Nanobody variants against the bacterial UPF0102 protein SAMN04515665_12145

Target sequence: MPPTTELGARGERIAVAYLTDAGLRVLDRNWRCREGELDLVARDGDALVFCEVKTRRGTGYGHPVEAVTPAKRRRIRVLAQRWLAAHDDHAPVVRFDVVGVLVRPERPAVVTHLRGAFS

Starting nanobody, numbered sequentially along the chain: QVQLQESGGGLVQPGGSLRLSCAASGFTFSSTIMYWVRQAPEKGLEWVSTILFDGRLKYYKDSVKGRFTVSRDNAKNTLYLQMNSLKPEDAAQYYCAKRQADPPSSSLEGLSRGQGTQVTVSS

Predicted structure:
Amino acid sequence: MPPTTELGARGERIAVAYLTDAGLRVLDRNWRCREGELDLVARDGDALVFCEVKTRRGTGYGHPVEAVTPAKRRRIRVLAQRWLAAHDDHAPVVRFDVVGVLVRPERPAVVTHLRGAFS
Amino acid sequence: QVQLQESGGGLVQPGGSLRLSCAASGFTFSSTIMYWVRQAPEKGLEWVSTILFDGRLKYYKDSVKGRFTVSRDNAKNTLYLQMNSLKPEDAAQYYCAKRQADPPSSSLEGLSRGQGTQVTVSS
């Protein structure tokens, strides 16, 4: 089995492919600043989307995407503000999504996309 | 239960000013991105302004940039829109808005709004 770091990277590649097929345009991956890292930043029509990717191994049919904890929501909000300040982007709508990726042995991964998972 | 109540609209002359307020309750205001949107009689819902959590990052529709200023007071759970140099094309019902968690949307129609407040600009 790949290491945890390798699993996360695979999950992000799967999430990027999924979001692209769904019509989103990925702007940034693994963007870092002093306060941490944003997994994905994407454009969905008039919305600027900050997307957290959660990857697990398993054998089932779905990824039960757990609610993002209050502490993690606070971190993501700080990082989103840093990204917006650094990129001078104009976004009339800001949205926070979660993508769950279930990596299965010898079967296609299962993707669950929660649009607007928190605000 | 989420409540948004806009106030401060009225009738002004072109070039005049108004300050809109929005009292918010039923959610954690300080951790919520807030929006101003408006609707004129012959137009659909139109985005006006976005303000992020602590009020430092602000975004405006191009046609109001430099004339309108959005602000928030997180201690009072209140959103504001200062409108200067008003023009006839600014006449509309103005709504304070936030995104709902479900259903999510990439459009203005997915926003929760108050009842709105009318801004009328006499020509």
């Amino acid at each position: 089995m790949p290491p945890t770091t390798e699993l996360g990277a695979r999950g992000e590649r799967i999430a990027v492919a999924y979001l692209t097929d769904a019509g989103l345009r990925v702007l940034d991956r693994n963007w870092r600043c002093r306060e941490g890292e944003l997994d994905l930043v994407a454009r969905d029509g008039d919305a600027l989307v900050f997307c957290e990717v959660k990857t697990r191994r398993g054998t089932g049919y779905g990824h039960p995407v757990e609610a993002v904890t209050p502490a993690k929501r606070r971190r993501i909000r700080v990082l989103a503000q840093r990204w917006l300040a650094a990129h001078d982007d104009h976004a009339p709508v800001v949205r926070f999504d979660v993508v769950g990726v279930l990596v299965r042995p010898e079967r296609p991964a299962v993707v669950t996309h929660l649009r607007g998972a928190f605000s | 239960q989420v409540q948004l109540q806009e106030s401060g609209g009225g009738l002004v002359q072109p070039g005049g000013s108004l300050r809109l307020s929005c009292a918010a309750s039923g959610f954690t205001f300080s951790s919520t991105i807030m929006y101003w949107v408006r609707q004129a009689p012959e137009k659909g819902l139109e985005w006006v302004s976005t303000i992020l959590f602590d009020g430092r990052l602000k975004y405006y529709k191009d046609s109001v940039k430099g004339r309108f200023t959005v602000s928030r007071d997180n201690a009072k759970n209140t959103l504001y829109l200062q409108m200067n140099s008003l023009k006839p094309e600014d006449a509309a019902q103005y709504y304070c808005a936030k995104r709902q968690a479900d259903p999510p949307s990439s459009s203005l129609e997915g926003l929760s709004r108050g009842q709105g407040t009318q801004v009328t600009v006499s020509s």

All complexes described here are modeled, and the binding outcomes are predictions drawn from them, not measurements.

The CDR2 mutation D54T is predicted to be deleterious relative to the starting nanobody, which remains the working design. Binder Asp54 only grazes target Gln81, and the variant cannot be placed reliably on the target, so the contacts do not explain the loss.

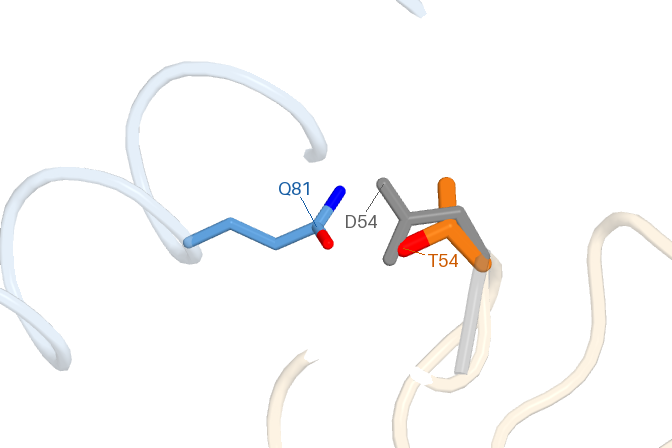
D54T near target Gln81, with the old side chain in gray, the new one in orange and target residues in blue. Each close-up shows one of several predicted models, with close polar atoms joined by dashes; only those that persist from model to model count as bonds in the text.

L57Y, also in CDR2, comes out behind in the prediction. Binder Leu57 rests against Gln81 in a target helix, whereas the tyrosine variant has no dependable binding mode. The larger, more rigid ring may fit poorly there.

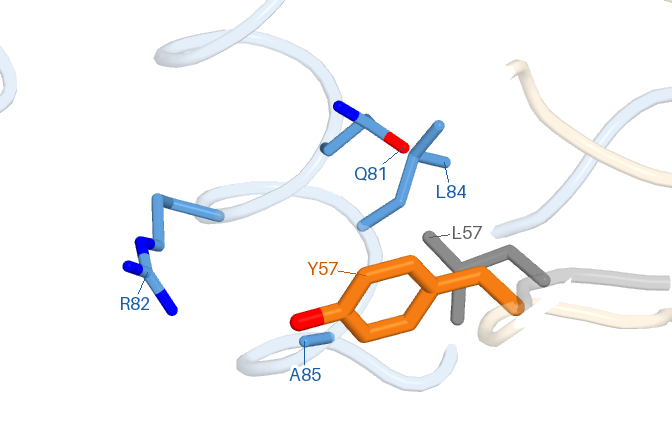
L57Y beside target Gln81, Arg82, Leu84 and Ala85.

Combining Y35F in CDR1 with R99I in CDR3 is predicted to be damaging. Binder Tyr35 lies against target Pro92 and Val93 and hydrogen-bonds to the Val94 backbone, while binder Arg99 contacts target Val93 and Arg95. The variant's placement is uncertain. Phenylalanine lacks the hydroxyl needed for that hydrogen bond, but either mutation could be responsible.

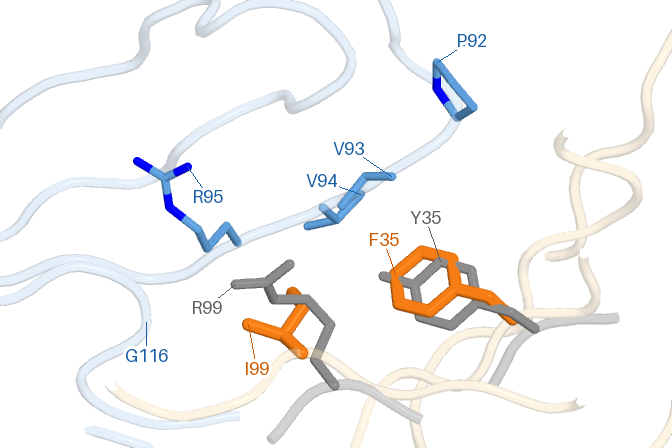
Y35F and R99I with target Pro92 to Arg95 and Gly116.

The CDR3 pair R99E and S105G falls behind the working design in the prediction. Binder Arg99 sits close to the like charge of target Arg95, which binder Ser105 only brushes. Glutamate might be expected to turn repulsion into attraction, yet no reliable complex emerges to support that idea.

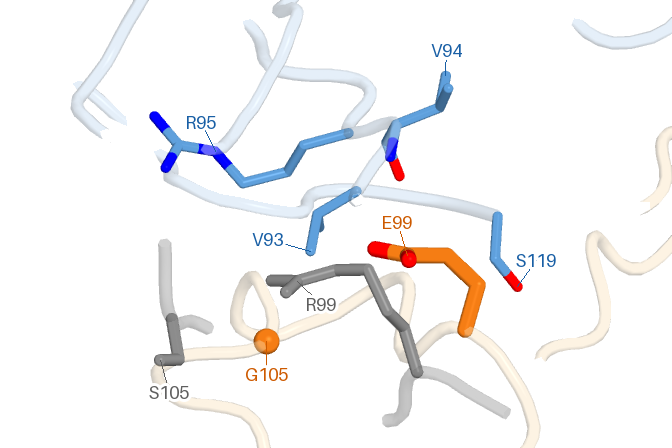
R99E and S105G laid onto the earlier design's pose, with target Val93, Val94, Arg95 and Ser119.

S31E in CDR1, together with S105G, is predicted to be strongly advantageous, and both enter the working design. Binder Ser31 scarcely reaches target Arg77 and Ser119, whereas the longer, negatively charged Glu31 forms a salt bridge with Arg77 on the helix. Binder Gly105, like the serine before it, has only marginal contact with target Arg95. The salt bridge is the likelier source of the gain, although S31E is not tested alone.

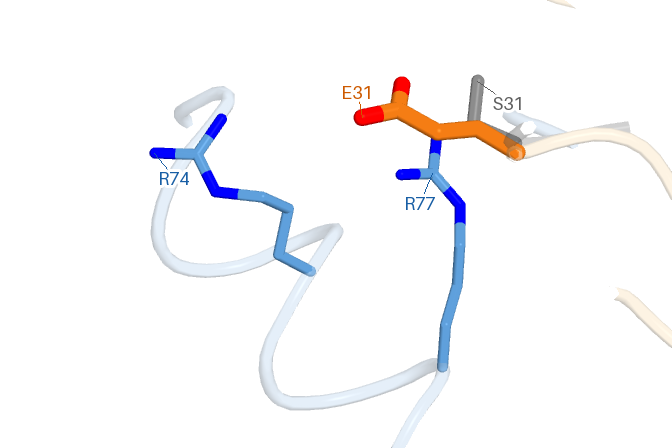
S31E with target Arg74 and Arg77.

P104R in CDR3 comes out ahead in the prediction and is carried forward. Neither proline nor arginine holds a persistent target contact in this background, but binder Glu31 now also packs against target Arg77. The benefit may be indirect, perhaps through a change in loop conformation.

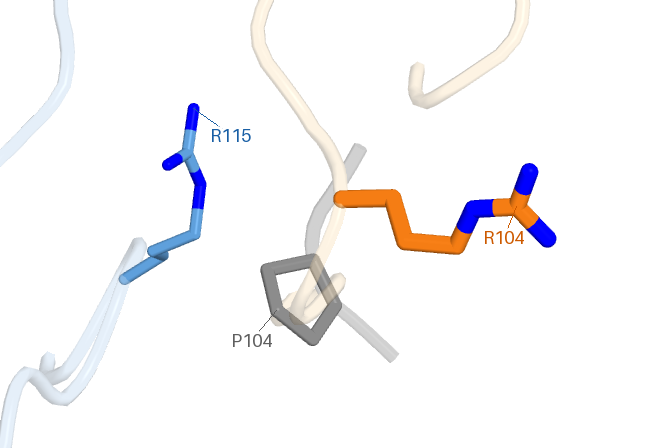
P104R near target Arg115, with the old binder laid onto the new pose.

The single mutation Y35M is predicted to be severely damaging. Binder Tyr35 contacts Val93 and bonds to the Val94 backbone in a target strand, and the methionine variant finds no well-defined placement. A flexible, nonpolar side chain appears to be a poor substitute for the ring and its hydroxyl.

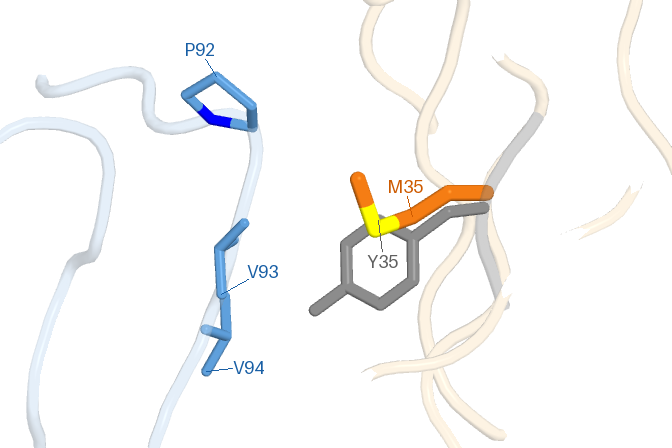
Y35M with target Pro92, Val93 and Val94.

A variant carrying T50N in CDR2 and R104Y in CDR3 comes out far behind in the prediction. Binder Asn50 keeps the hydrogen bond that Thr50 makes to the backbone of target Pro92, and neither residue at binder position 104 engages the target steadily. Binder Glu31 even gains a backbone hydrogen bond to target Arg77, and binder Arg99 gains contact with target Val93. These contacts leave the large loss unexplained.

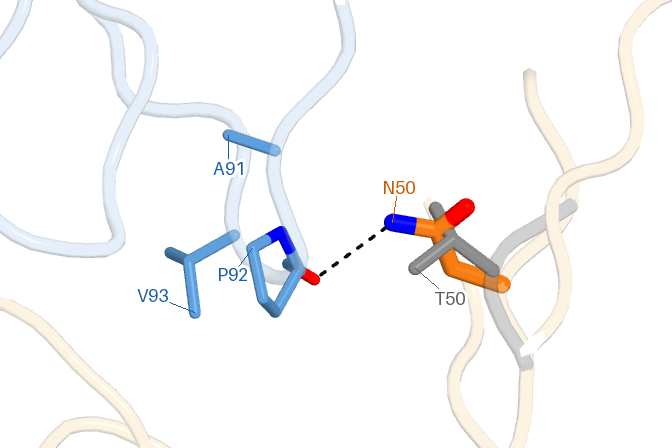
T50N with target Ala91, Pro92 and Val93.

Together, the CDR3 mutations A101R and S106A are predicted to be deleterious. Binder Ala101 lightly touches target Gly116, while Arg101 reaches the backbone of target Ala117 with a hydrogen bond. Binder position 106 lies against target Asp44 as either serine or alanine. Elsewhere, binder Glu31 loses its packing against target Arg77, which may outweigh the added bond.

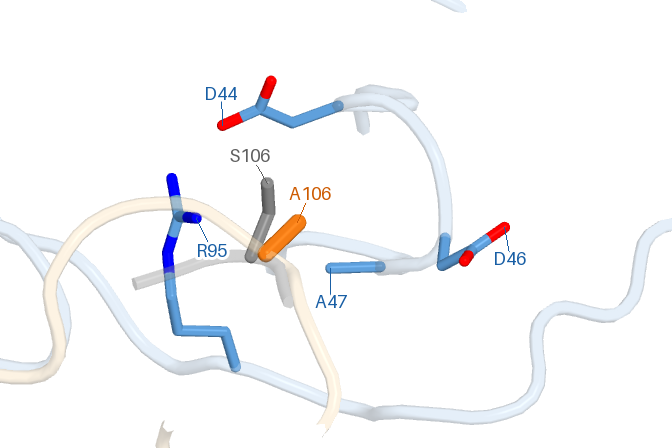
S106A with target Asp44, Asp46, Ala47 and Arg95.

R99G with A101P, in the same loop, is predicted to be beneficial, and the working design takes on both. Glycine gives up the packing of binder Arg99 against target Arg95 but also removes the opposing positive charge. Binder Gly99 only skims target Ser119, and binder Pro101 skims target Arg115 as well as Gly116. Meanwhile, binder Glu31 gains a backbone hydrogen bond to target Arg77, and binder Ile33 meets target Phe96. Relief of repulsion and a reshaped loop are both plausible contributors.

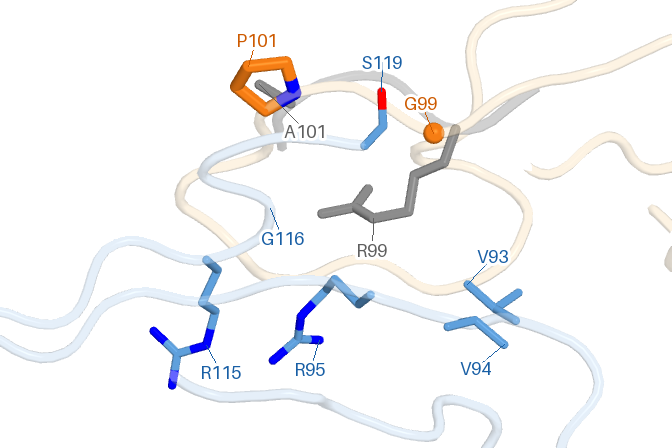
R99G and A101P with target Val93 to Arg95, Arg115, Gly116 and Ser119.

For E31D in CDR1 with L52Y in CDR2, the predicted effect is highly deleterious. Binder Asp31 keeps the negative charge but loses the salt bridge, packing and backbone hydrogen bond with target Arg77, possibly because it is one methylene shorter. Binder Leu52 contacts target Gln81 and Leu84, whereas Tyr52 contacts Leu84 and Val94. Both mutations thus give up contacts with the target helix, and their effects cannot be separated.

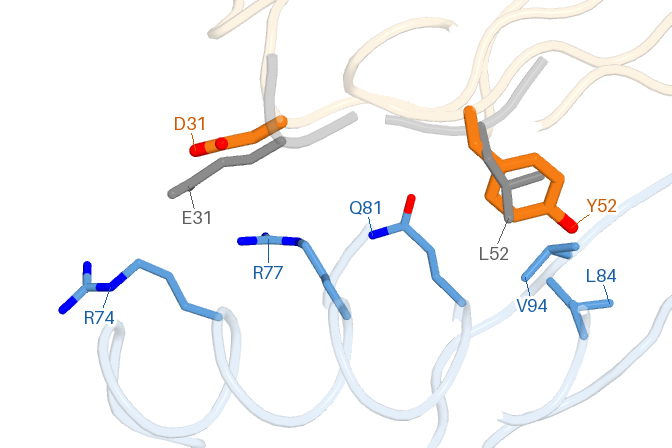
E31D and L52Y with target Arg74, Arg77, Gln81, Leu84 and Val94.

L57M in CDR2 and L108K in CDR3 jointly come out far behind in the prediction. Binder residue 57 moves from target Gln81 to Leu84, and binder Lys108 loses the faint contact that leucine has with the nonpolar target Val93. The whole nanobody shifts, bringing its Tyr59, Gln100 and Pro101 against target Ala91, Gly116 and Val93, respectively. These additions apparently do not compensate for the changes, which include lost packing of binder Glu31 with target Arg77 and of binder Tyr59 with target His90.

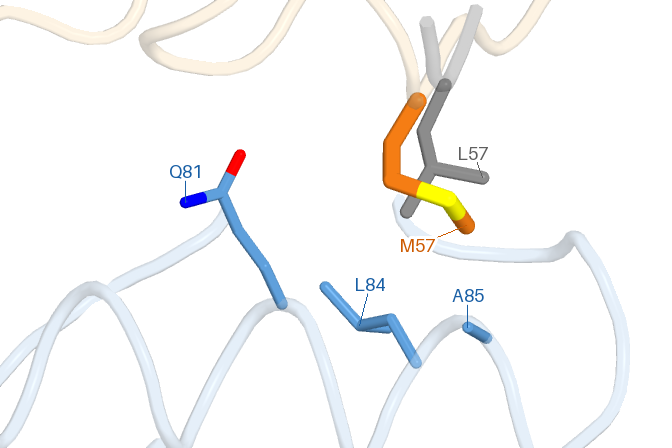
L57M with target Gln81, Leu84 and Ala85.

Y35H is predicted to be very damaging. The contacts of binder Tyr35 with target Val93 and the Val94 backbone give way to a complex too uncertain to interpret. Histidine is aromatic and can form hydrogen bonds, but it may be too short to reach where the tyrosine hydroxyl does.

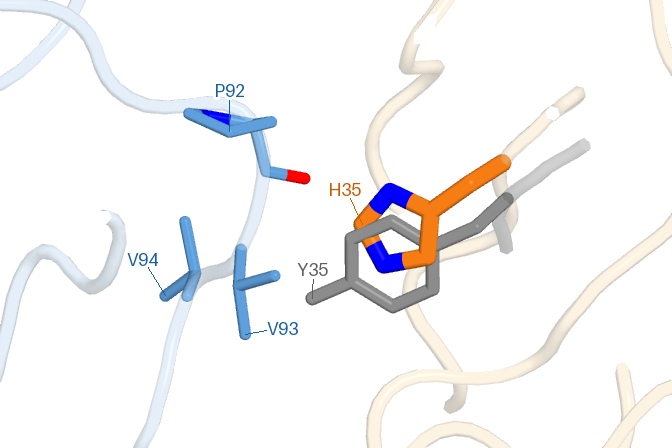
Y35H with target Pro92, Val93 and Val94.

With F53W in CDR2 and L108D in CDR3, the nanobody drops far behind in the prediction. Binder Trp53 retains the contacts of Phe53 with target Arg77, Gln81 and Phe96 and adds a hydrogen bond to the Ser119 backbone, while binder Asp108 no longer grazes target Val93. The binding geometry changes, costing binder Glu31 its backbone bond to target Arg77 and binder Ile33 its contact with target Phe96. Either the bulkier ring or the new charge could drive this movement.

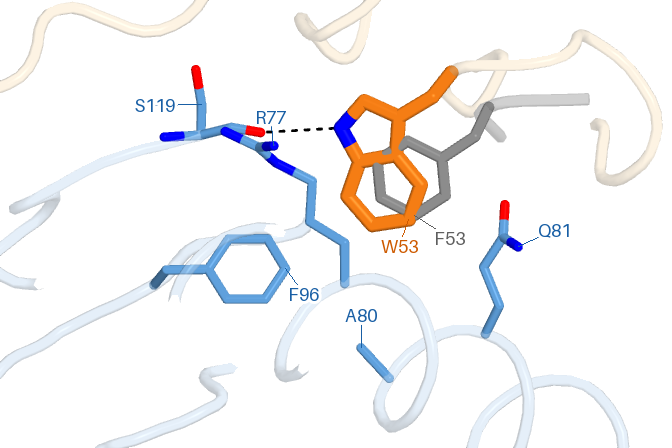
F53W with target Arg77, Ala80, Gln81, Phe96 and Ser119.

The CDR2 combination of T50I and D54S is predicted to be strongly deleterious. Isoleucine has no hydroxyl to replace the bond from binder Thr50 to the backbone of target Pro92, and the variant lacks a credible placement. Binder Asp54 hardly meets target Gln81, but D54T alone is also unfavorable, so both positions may contribute.

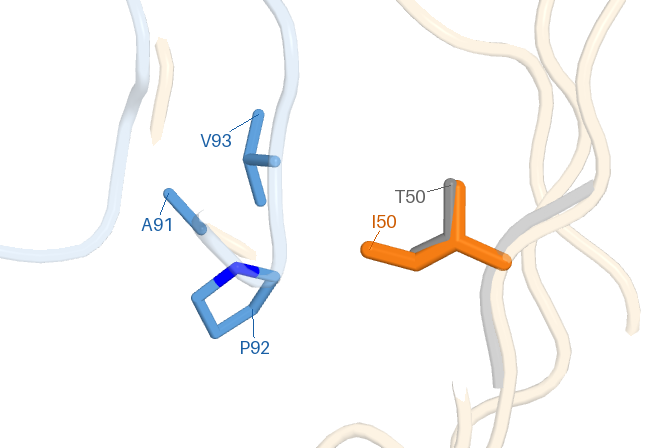
T50I laid onto the earlier design's pose, with target Ala91, Pro92 and Val93.

Introducing D102Y and R104Y into CDR3 is predicted to be damaging. Binder Asp102 and Arg104 make only glancing contact with target Arg115. The tyrosines do little more, with Tyr102 also brushing target Gly116, so the contacts offer no clear cause.

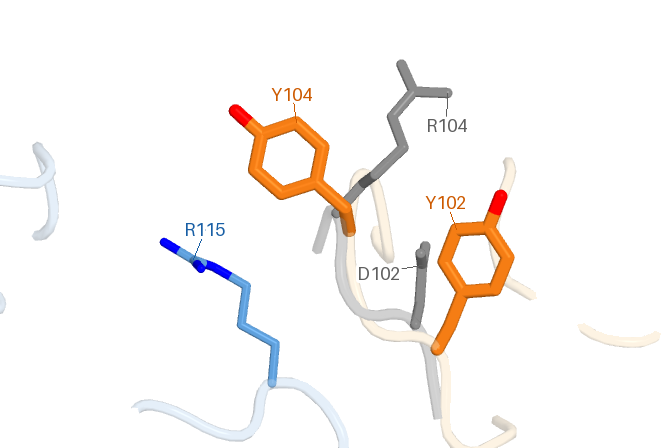
D102Y and R104Y near target Arg115.

Pairing G99P with D102Y is predicted to be advantageous, and this variant becomes the working design. Binder Pro99 packs against target Ser119, which glycine hardly reaches. Where Asp102 only grazes target Arg115, binder Tyr102 makes backbone-to-backbone hydrogen bonds with target Arg115 and Gly116 and rests on Ala117. Binder Ser107 also gains contact with target Asp46 and Val93, although binder Glu31 loses its backbone bond to target Arg77 and binder Ile33 leaves target Phe96. Since Tyr102 makes no such bonds in the preceding variant, they may depend on a loop shape set by Pro99, on keeping Arg104, or on both.

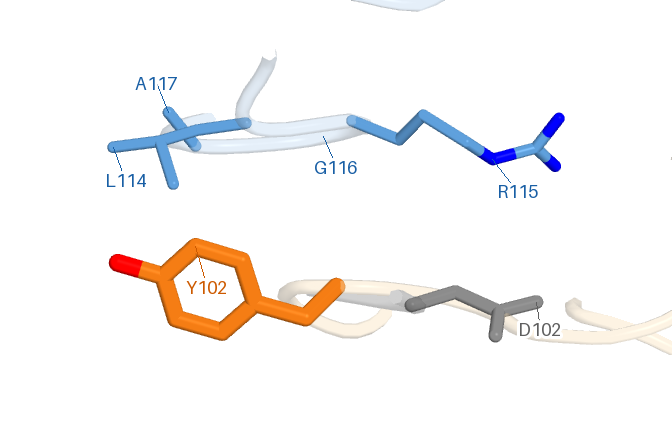
D102Y with target Leu114, Arg115, Gly116 and Ala117.

Y35L combined with Y102Q comes out far behind in the prediction. Binder Leu35 loses the hydrogen bond to target Val94 and only skims Pro92 and Val93. Binder Gln102 keeps a faint contact with target Arg115 but loses the backbone pairing and the packing against Ala117. Binder Pro99 and Leu111 also disengage from target Ser119 and Val93, respectively, suggesting that two anchoring regions loosen at once.

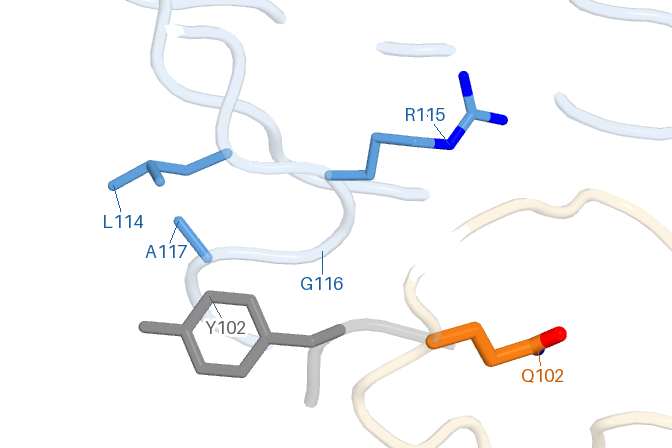
Y102Q with target Leu114, Arg115, Gly116 and Ala117.

The best design overall carries S31E, R99P, A101P, D102Y, P104R and S105G relative to the start. It comes out far ahead of the starting nanobody in the prediction, and its interface is modeled with confidence.

Final sequence: QVQLQESGGGLVQPGGSLRLSCAASGFTFSETIMYWVRQAPEKGLEWVSTILFDGRLKYYKDSVKGRFTVSRDNAKNTLYLQMNSLKPEDAAQYYCAKPQPYPRGSSLEGLSRGQGTQVTVSS

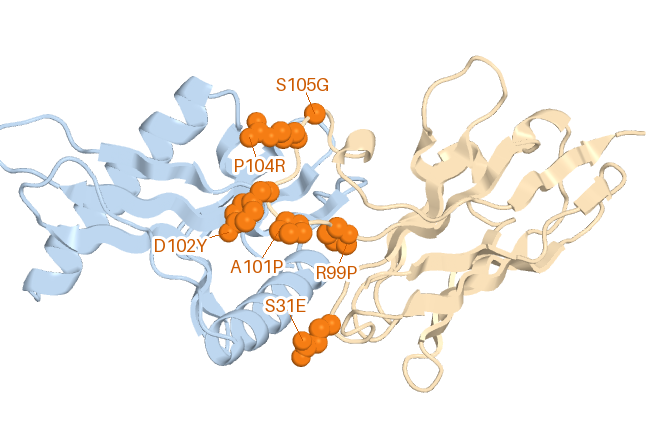
The whole final complex, with the target in pale blue, the binder in pale orange and side chains that differ from the start as orange spheres.

The predictions favor a binder that engages the target helix while hydrogen-bonding to exposed backbone nearby. At the helix, they favor glutamate at binder position 31 for target Arg77, with binder Leu52, Phe53 and Leu57 packed around target Gln81. Along target residues 90 to 94, binder Tyr35 and Thr50 supply hydroxyls to the backbone, flanked by binder Ile33, Trp47 and Tyr59. In CDR3, the preferred combination places Pro99 against target Ser119 and Tyr102 along target Arg115 to Ala117, while binder Ser107 and Leu111 cover target Val93. Binder Asp54 and Arg104 are also preferred despite little direct contact.

The predictions disfavor every tested variant that replaces binder Tyr35. They also disfavor larger aromatics at binder positions 52, 53 and 57, aspartate at 31, replacement of Thr50 and a charge at 108, although among these only L57Y is tested alone. An added hydrogen bond is no assurance of better predicted binding, especially when established contacts are lost along with it.